Mutating a minibinder against ENY2

A lone tryptophan sits among aliphatic and charged side chains on a largely helical surface of ENY2, a transcription and mRNA export factor. This surface is the target for an 80-residue minibinder.

Target sequence: MSAPSVSKAALERKFIECGERDRMKELLLQRLRESGWVEEVENMCRNCIQNKGIEQVTLEDVLSDVRVRARRAVPDEVKRELMHCIRSFLQQQSGINDL

Starting binder: MKKILKKLMKKLLKRAKKIAKKMPKGKKKKAKKYKKLMKKVMKKADNFEDSDFFDDIIDLLILALIATALVYALIEEEND

Predicted complex (target, then binder):
Amino acid sequence: MSAPSVSKAALERKFIECGERDRMKELLLQRLRESGWVEEVENMCRNCIQNKGIEQVTLEDVLSDVRVRARRAVPDEVKRELMHCIRSFLQQQSGINDL
Amino acid sequence: MKKILKKLMKKLLKRAKKIAKKMPKGKKKKAKKYKKLMKKVMKKADNFEDSDFFDDIIDLLILALIATALVYALIEEEND
């Protein structure tokens, strides 16, 4: 639930403009690389391409096959860390402590 | 991060083009299909709109990893 004076789009734009989005993207990439997620998802993509064969495979085939599995594979610790950073940013912008 | 991932994907496309150039005539049709799929990945990444911060990052990373997998597959075809 957001205050009427702060829309999701306005908050997202402020999040980008102050550099916090870029910082969280860098953190996410670092954590995913450290956890082995990057290698795991690369293998998912390779297996999909290999199983379908390059003659038959489309980008949509690979993406639909991999997307859900890759999102589930993100470690819970990484998700919690990102959500903590977002919550801290929102608290700083709004002054709400119980977010 | 989008800038960093776009740079990586451009390097991957360059590498794929180099490998495809070196491939024997009998494998060039396959190499063209790898290049075509790689170009579609680049186009989708360029058109990406952010409506959910977490999903946007994950989708961009998936596209980069698809590009990486295509390069590795092309390298394997060259060595085969």

All structures and binding effects here are computed estimates that await experimental confirmation. Each step mutates the reference, meaning the best design so far. Mutated residues belong to the binder, and the residues they contact belong to the target.

Step 1. Y34M and K44E alter helix 2 of the starting binder, which has no reliable modelled placement on ENY2. Is this version a better binder?

Result: No, it is predicted to be poorer. It also lacks a reliable placement, so contacts cannot explain the drop.

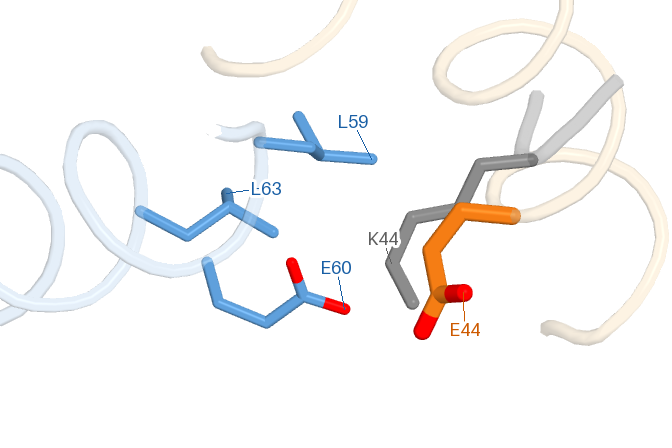
K44E near target L59, E60 and L63, with the old side chain gray, the new one orange and target residues blue. Here and below, any dashes link polar atoms that lie close in one sampled model; the text counts only contacts that most of the models share.

Step 2. I66M and Y72D change helix 3, with no established contacts to consult. Can they be made without losing binding?

Result: Yes, predicted binding holds steady, but the binder remains unplaced and neither mutation is kept.

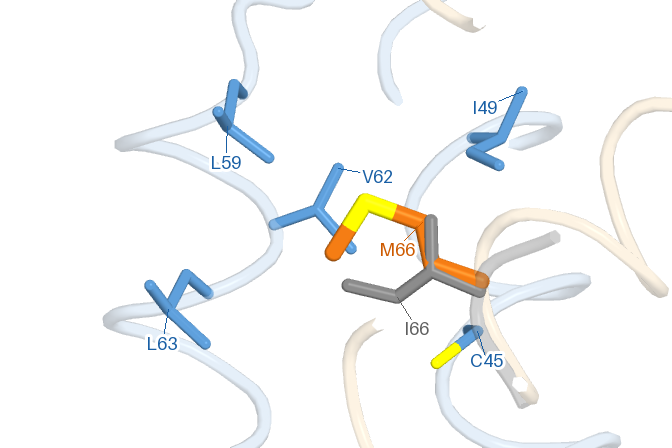
I66M with target C45, L59, V62 and L63.

Step 3. I58E puts an acid in helix 3 of the same unplaced binder. How does binding shift, if at all?

Result: The prediction hardly shifts, and no clear binding arrangement emerges. The start remains the reference.

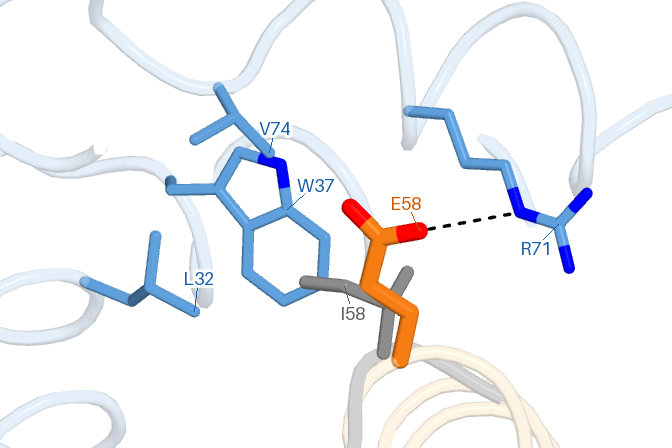
I58E with target L32, W37, R71 and V74.

Step 4. Y34F removes a hydroxyl from helix 2, and I57Q adds an amide to helix 3. Is this a better binder than the start?

Result: Yes, it is predicted to be better and becomes the reference. The binder now docks, with F34 against I54 and Q57 against K25. Glutamine may suit that charged neighbor better than isoleucine does, though either mutation could be responsible.

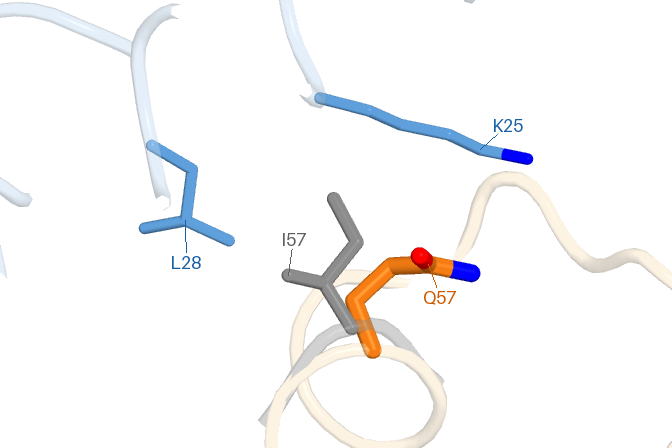
I57Q with target K25 and L28.

Step 5. L8M changes a helix 1 residue with no lasting contact, while F54L replaces a helix 3 ring resting on V74 and L82. Can both be made without losing binding?

Result: Yes, binding is expected to improve, and both carry forward. M8 finds no consistent partner, but L54 meets L28 and K79, while binder Q57 gains L28 and binder I58 gains V74. The smaller leucine may let helix 3 settle closer.

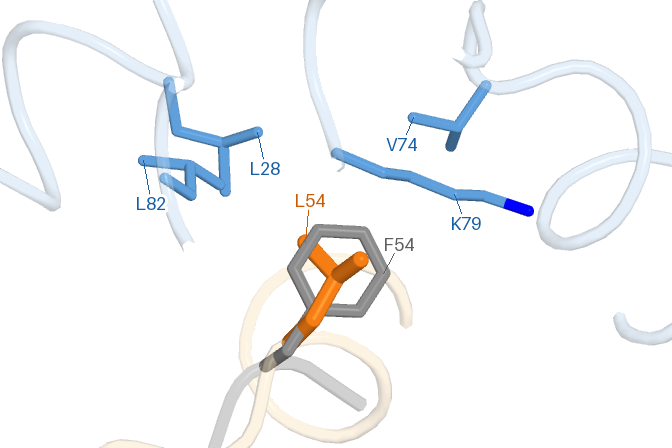
F54L with target L28, V74, K79 and L82.

Step 6. L61Y enlarges a helix 3 residue touching the target's tryptophan, W37. How does binding respond?

Result: Predicted binding rises, and Y61 joins the reference. It keeps W37 and adds L29, L32 and V38, so the ring probably fills this hydrophobic patch more completely. Binder M1 and I4 also gain contacts, although binder D55 loses its salt bridge to R71 and binder L65 leaves E42.

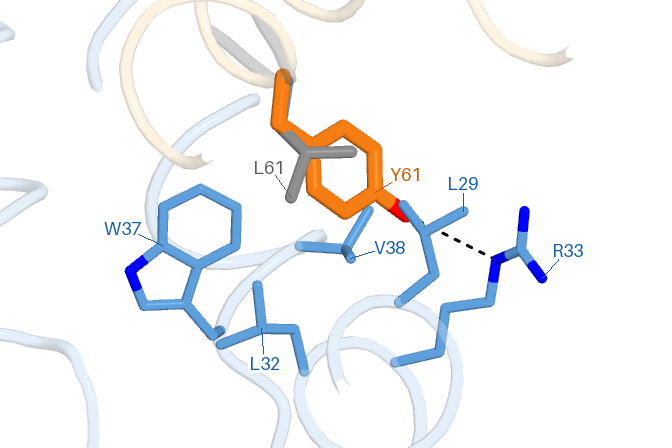
L61Y with target L29, L32, W37 and V38.

Step 7. K40H in helix 2 accompanies L54Q and E76R in helix 3. Binder K40 grazes L59, L54 lies against L28 and K79, and E76 brushes Q50. Does this version beat the reference?

Result: No, it is modelled as poorer. H40 rests on L59 and R76 still brushes Q50, but Q54 only skims K79 and L82. Losing leucine's nonpolar packing is a plausible cause, though it is not tested alone.

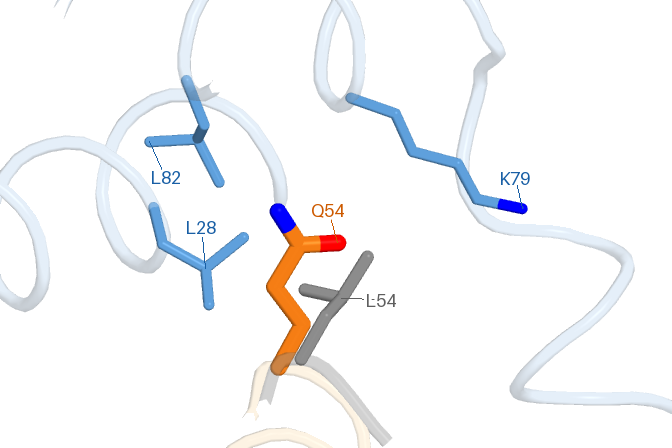
L54Q with target L28, K79 and L82.

Step 8. Q57M replaces the amide beside K25 and L28, and I66V shortens a side chain touching C45, L59, V62 and L63. Can this pair be made without cost?

Result: No, predicted binding drops sharply, and the docking becomes uncertain. Lost polarity at 57 or reduced bulk at 66 could be responsible.

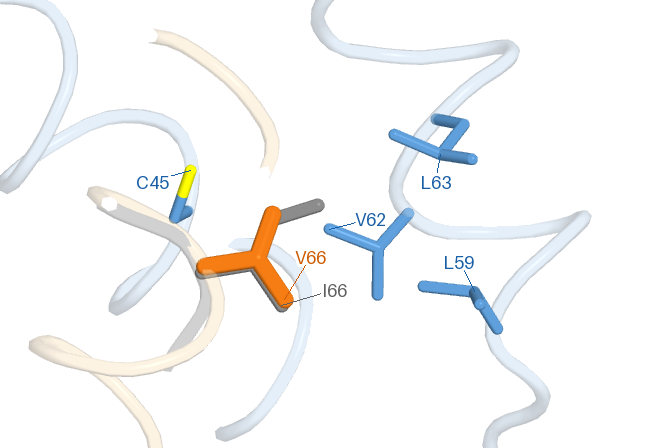
I66V with target C45, L59, V62 and L63.

Step 9. K30Y replaces a helix 2 lysine that touches I54 and forms a salt bridge with E55. D52E lengthens a loop acid paired with R21. Which way does binding move, if either?

Result: Far downward in the prediction, leaving no dependable placement. Removing one charge and displacing another may disrupt both salt bridges.

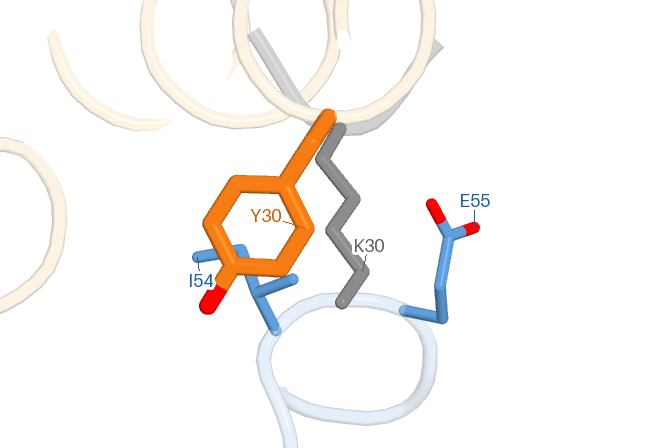
K30Y with target I54 and E55.

Step 10. L37M changes a helix 2 contact with T58, and I58E replaces an isoleucine nestled against W37, R71 and V74. Is this a better binder?

Result: No, it is predicted to be much poorer and no longer docks convincingly. Burying a carboxylate is probably costly, though L37M may contribute. In step 3, I58E may simply have had no settled interface to disturb.

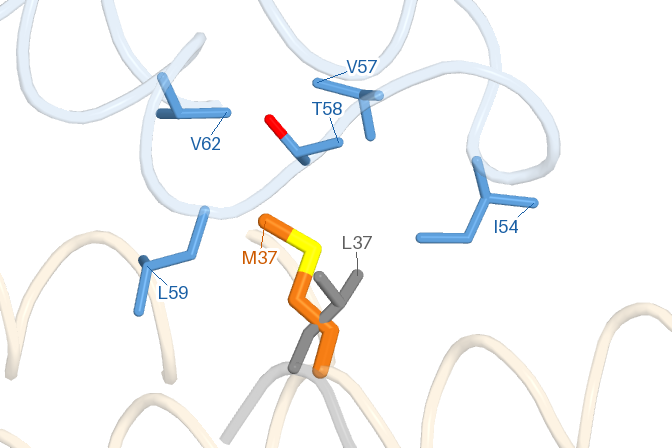
L37M with target I54, T58 and L59.

Step 11. L54H puts an imidazole where leucine meets L28 and K79. Can it be made without losing binding?

Result: No, a large drop is expected. H54 only grazes L28 and L82, and binder M1 and I4 lose contacts. Together with the phenylalanine and glutamine variants, this suggests a preference for a medium-sized aliphatic side chain.

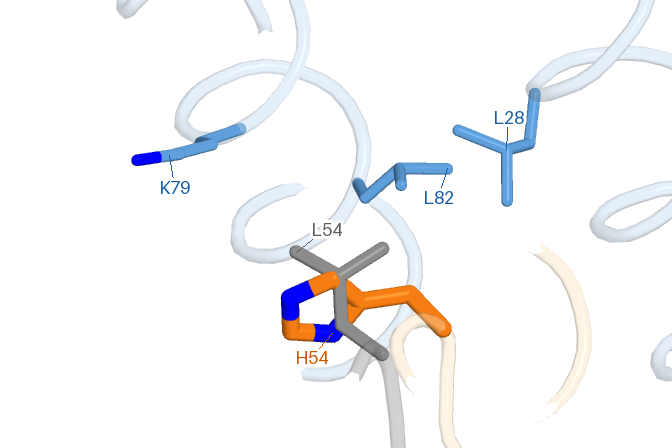
L54H with target L28, K79 and L82.

Step 12. In helix 3, D55V removes an acid beside R71, and A69W enlarges a residue facing C45 and R46. How does binding shift, if at all?

Result: Computed binding falls steeply, and the binder's position is unresolved. Tryptophan may not fit where alanine does, and valine gives up a charge that complements arginine.

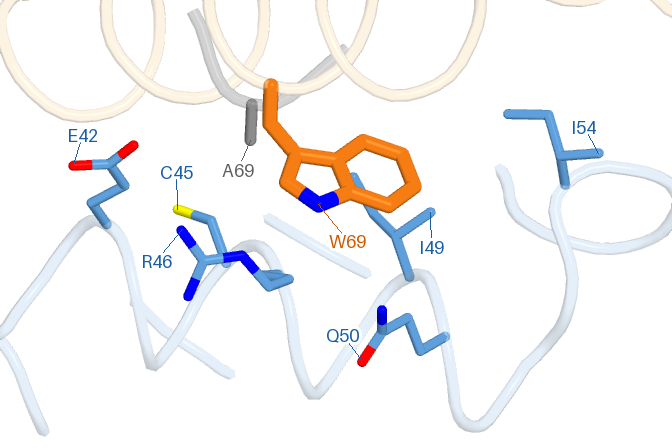
A69W with target E42, C45, R46 and I49.

Step 13. F34Y restores the hydroxyl beside I54. Late in helix 3, Y72W enlarges a ring touching E42, and A73G trims a residue without a steady partner. Is this version better than the reference?

Result: Yes, it is predicted to be better, and all three carry forward. Y34 keeps I54, G73 has no regular contact, and W72 lies against R46. An indole can pair well with arginine, but its contribution is not isolated.

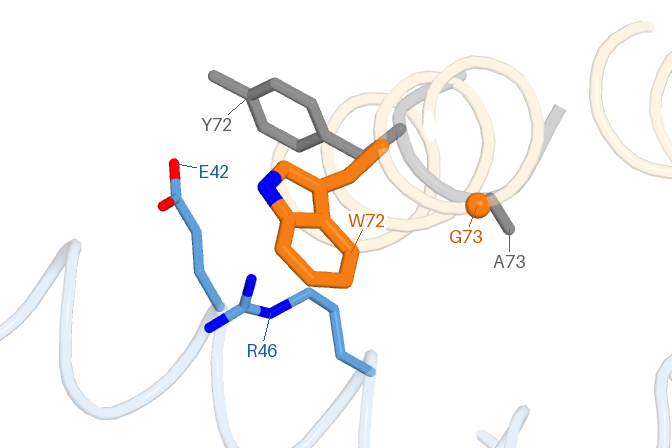
Y72W and A73G with target E42 and R46.

Step 14. D50Y replaces a loop acid bridging R21 and K25, while I66E puts a charge where isoleucine touches C45, L59, V62 and L63. Can both be made safely?

Result: No, modelled binding drops heavily, with no trustworthy arrangement remaining. Broken salt bridges and an acid in a nonpolar patch are both plausible causes.

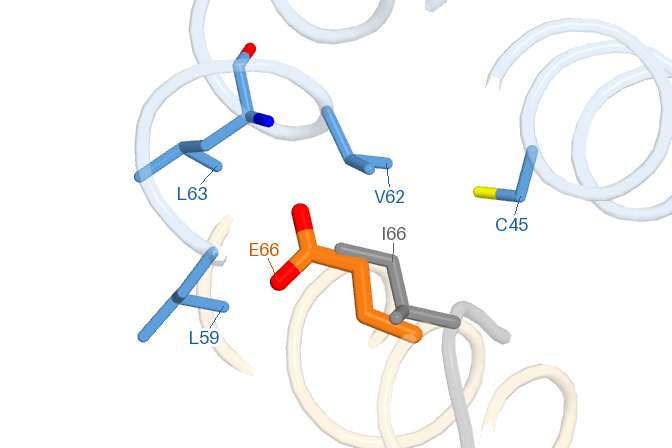
I66E with target C45, L59, V62 and L63.

Step 15. Y34I removes the ring against I54, and Q57Y introduces one where glutamine meets K25 and L28. What happens to binding?

Result: It shifts far downward in the prediction. Binder I34 still touches I54, and Y57 hydrogen bonds to K25 but leaves L28. The backbone of binder S51 loses its hydrogen bond to K25, so the bulky ring may disturb the neighboring loop, though Y34I could also matter.

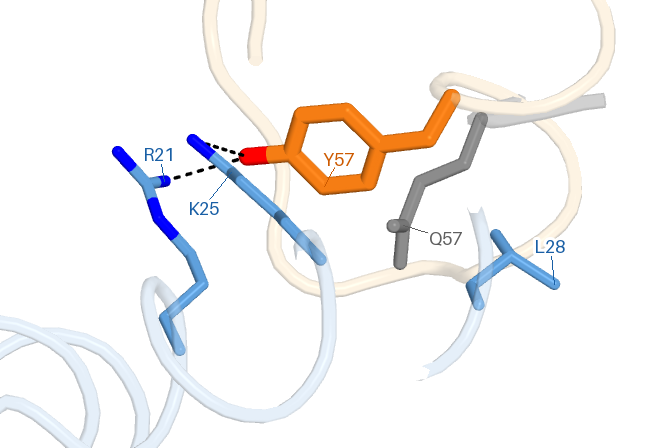
Q57Y with target R21, K25 and L28.

Step 16. In helix 3, I62L reshapes a contact with A70, and L65Q makes a residue against W37, V38 and V41 polar. Is this a better binder?

Result: No, the two are predicted to be on par, so the reference stays. L62 reaches L63, V66 and R67, while Q65 retains only V41. A gain at one position may offset a loss at the other.

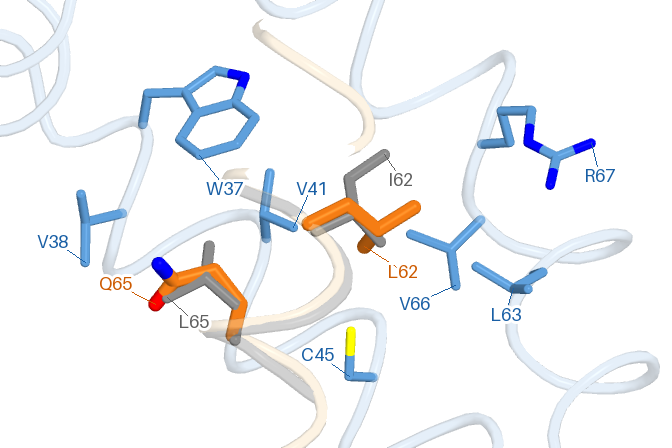
I62L and L65Q with target W37, V38, V41, L63, V66 and R67.

Step 17. I62L again replaces the isoleucine on A70, now with T68S, which removes a helix 3 methyl beside E42. Can these be made without losing binding?

Result: Yes, binding is expected to improve, and both are kept. L62 again meets L63, V66 and R67, binder I58 adds L32 and A70, and S68 hydrogen bonds to E42. The repacking may pay off with binder L65 intact, or the hydrogen bond may supply the gain.

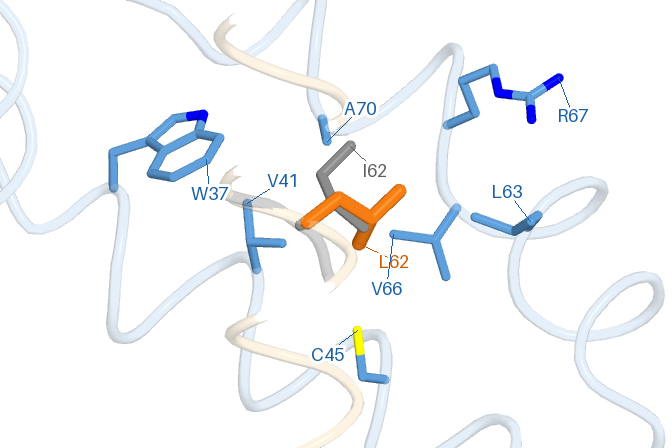
I62L with target L63, V66, R67 and A70.

Step 18. I66V alone shortens the isoleucine against L59, V62 and L63. How does binding shift, if at all?

Result: Predicted binding stays about level, and I66 is retained. V66 only brushes those residues and C45, while binder E76 gains a salt bridge to R46 that may compensate. This tolerance points toward Q57M as the problem in step 8, although the reference has since changed.

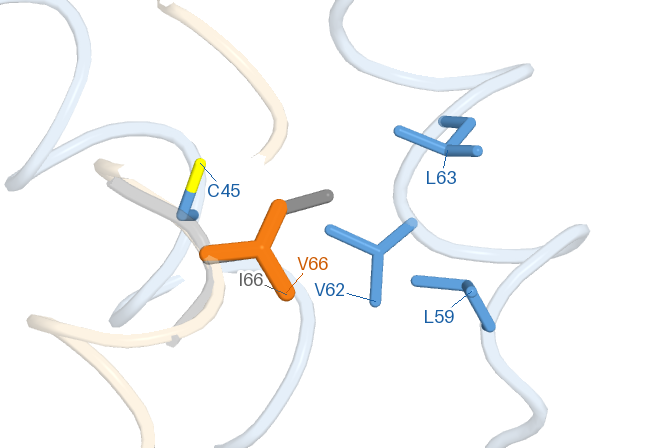
I66V with target C45, L59, V62 and L63.

The best design comes from step 17 and is predicted to bind far better than the start, with a confidently modelled interface. It carries L8M, F54L, I57Q, L61Y, I62L, T68S, Y72W and A73G.

Final binder: MKKILKKMMKKLLKRAKKIAKKMPKGKKKKAKKYKKLMKKVMKKADNFEDSDFLDDQIDLYLLALIASALVWGLIEEEND

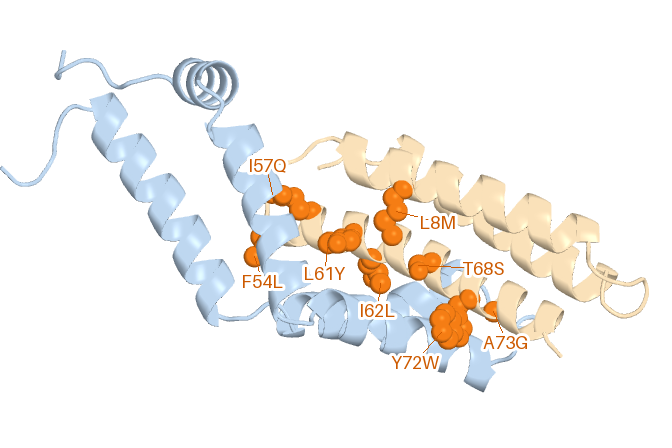
The final complex, with the target pale blue, the binder pale orange and side chains that differ from the start as orange spheres.

The predictions favor a binder whose helix 3 lays a hydrophobic face around target W37, using I58, an aromatic Y61 and L65. Aliphatic side chains at binder positions 54, 62 and 66 extend that face, followed by a small A69 and a broad W72 beside target R46. Helix 2 adds Y34 against target I54 and L37 against target T58 and L59.

At the edges, the favored design is polar: Q57 beside target K25, S68 beside target E42, D50 and D52 paired with target R21 and K25, and D59 paired with target R67 and R71. Single mutations support tyrosine over leucine at 61 and leucine over histidine at 54. Combined mutations argue, less certainly, against acids at 58 or 66, bulk at 69, methionine or tyrosine at 57, and disturbing the salt bridges of binder K30, D50 and D52.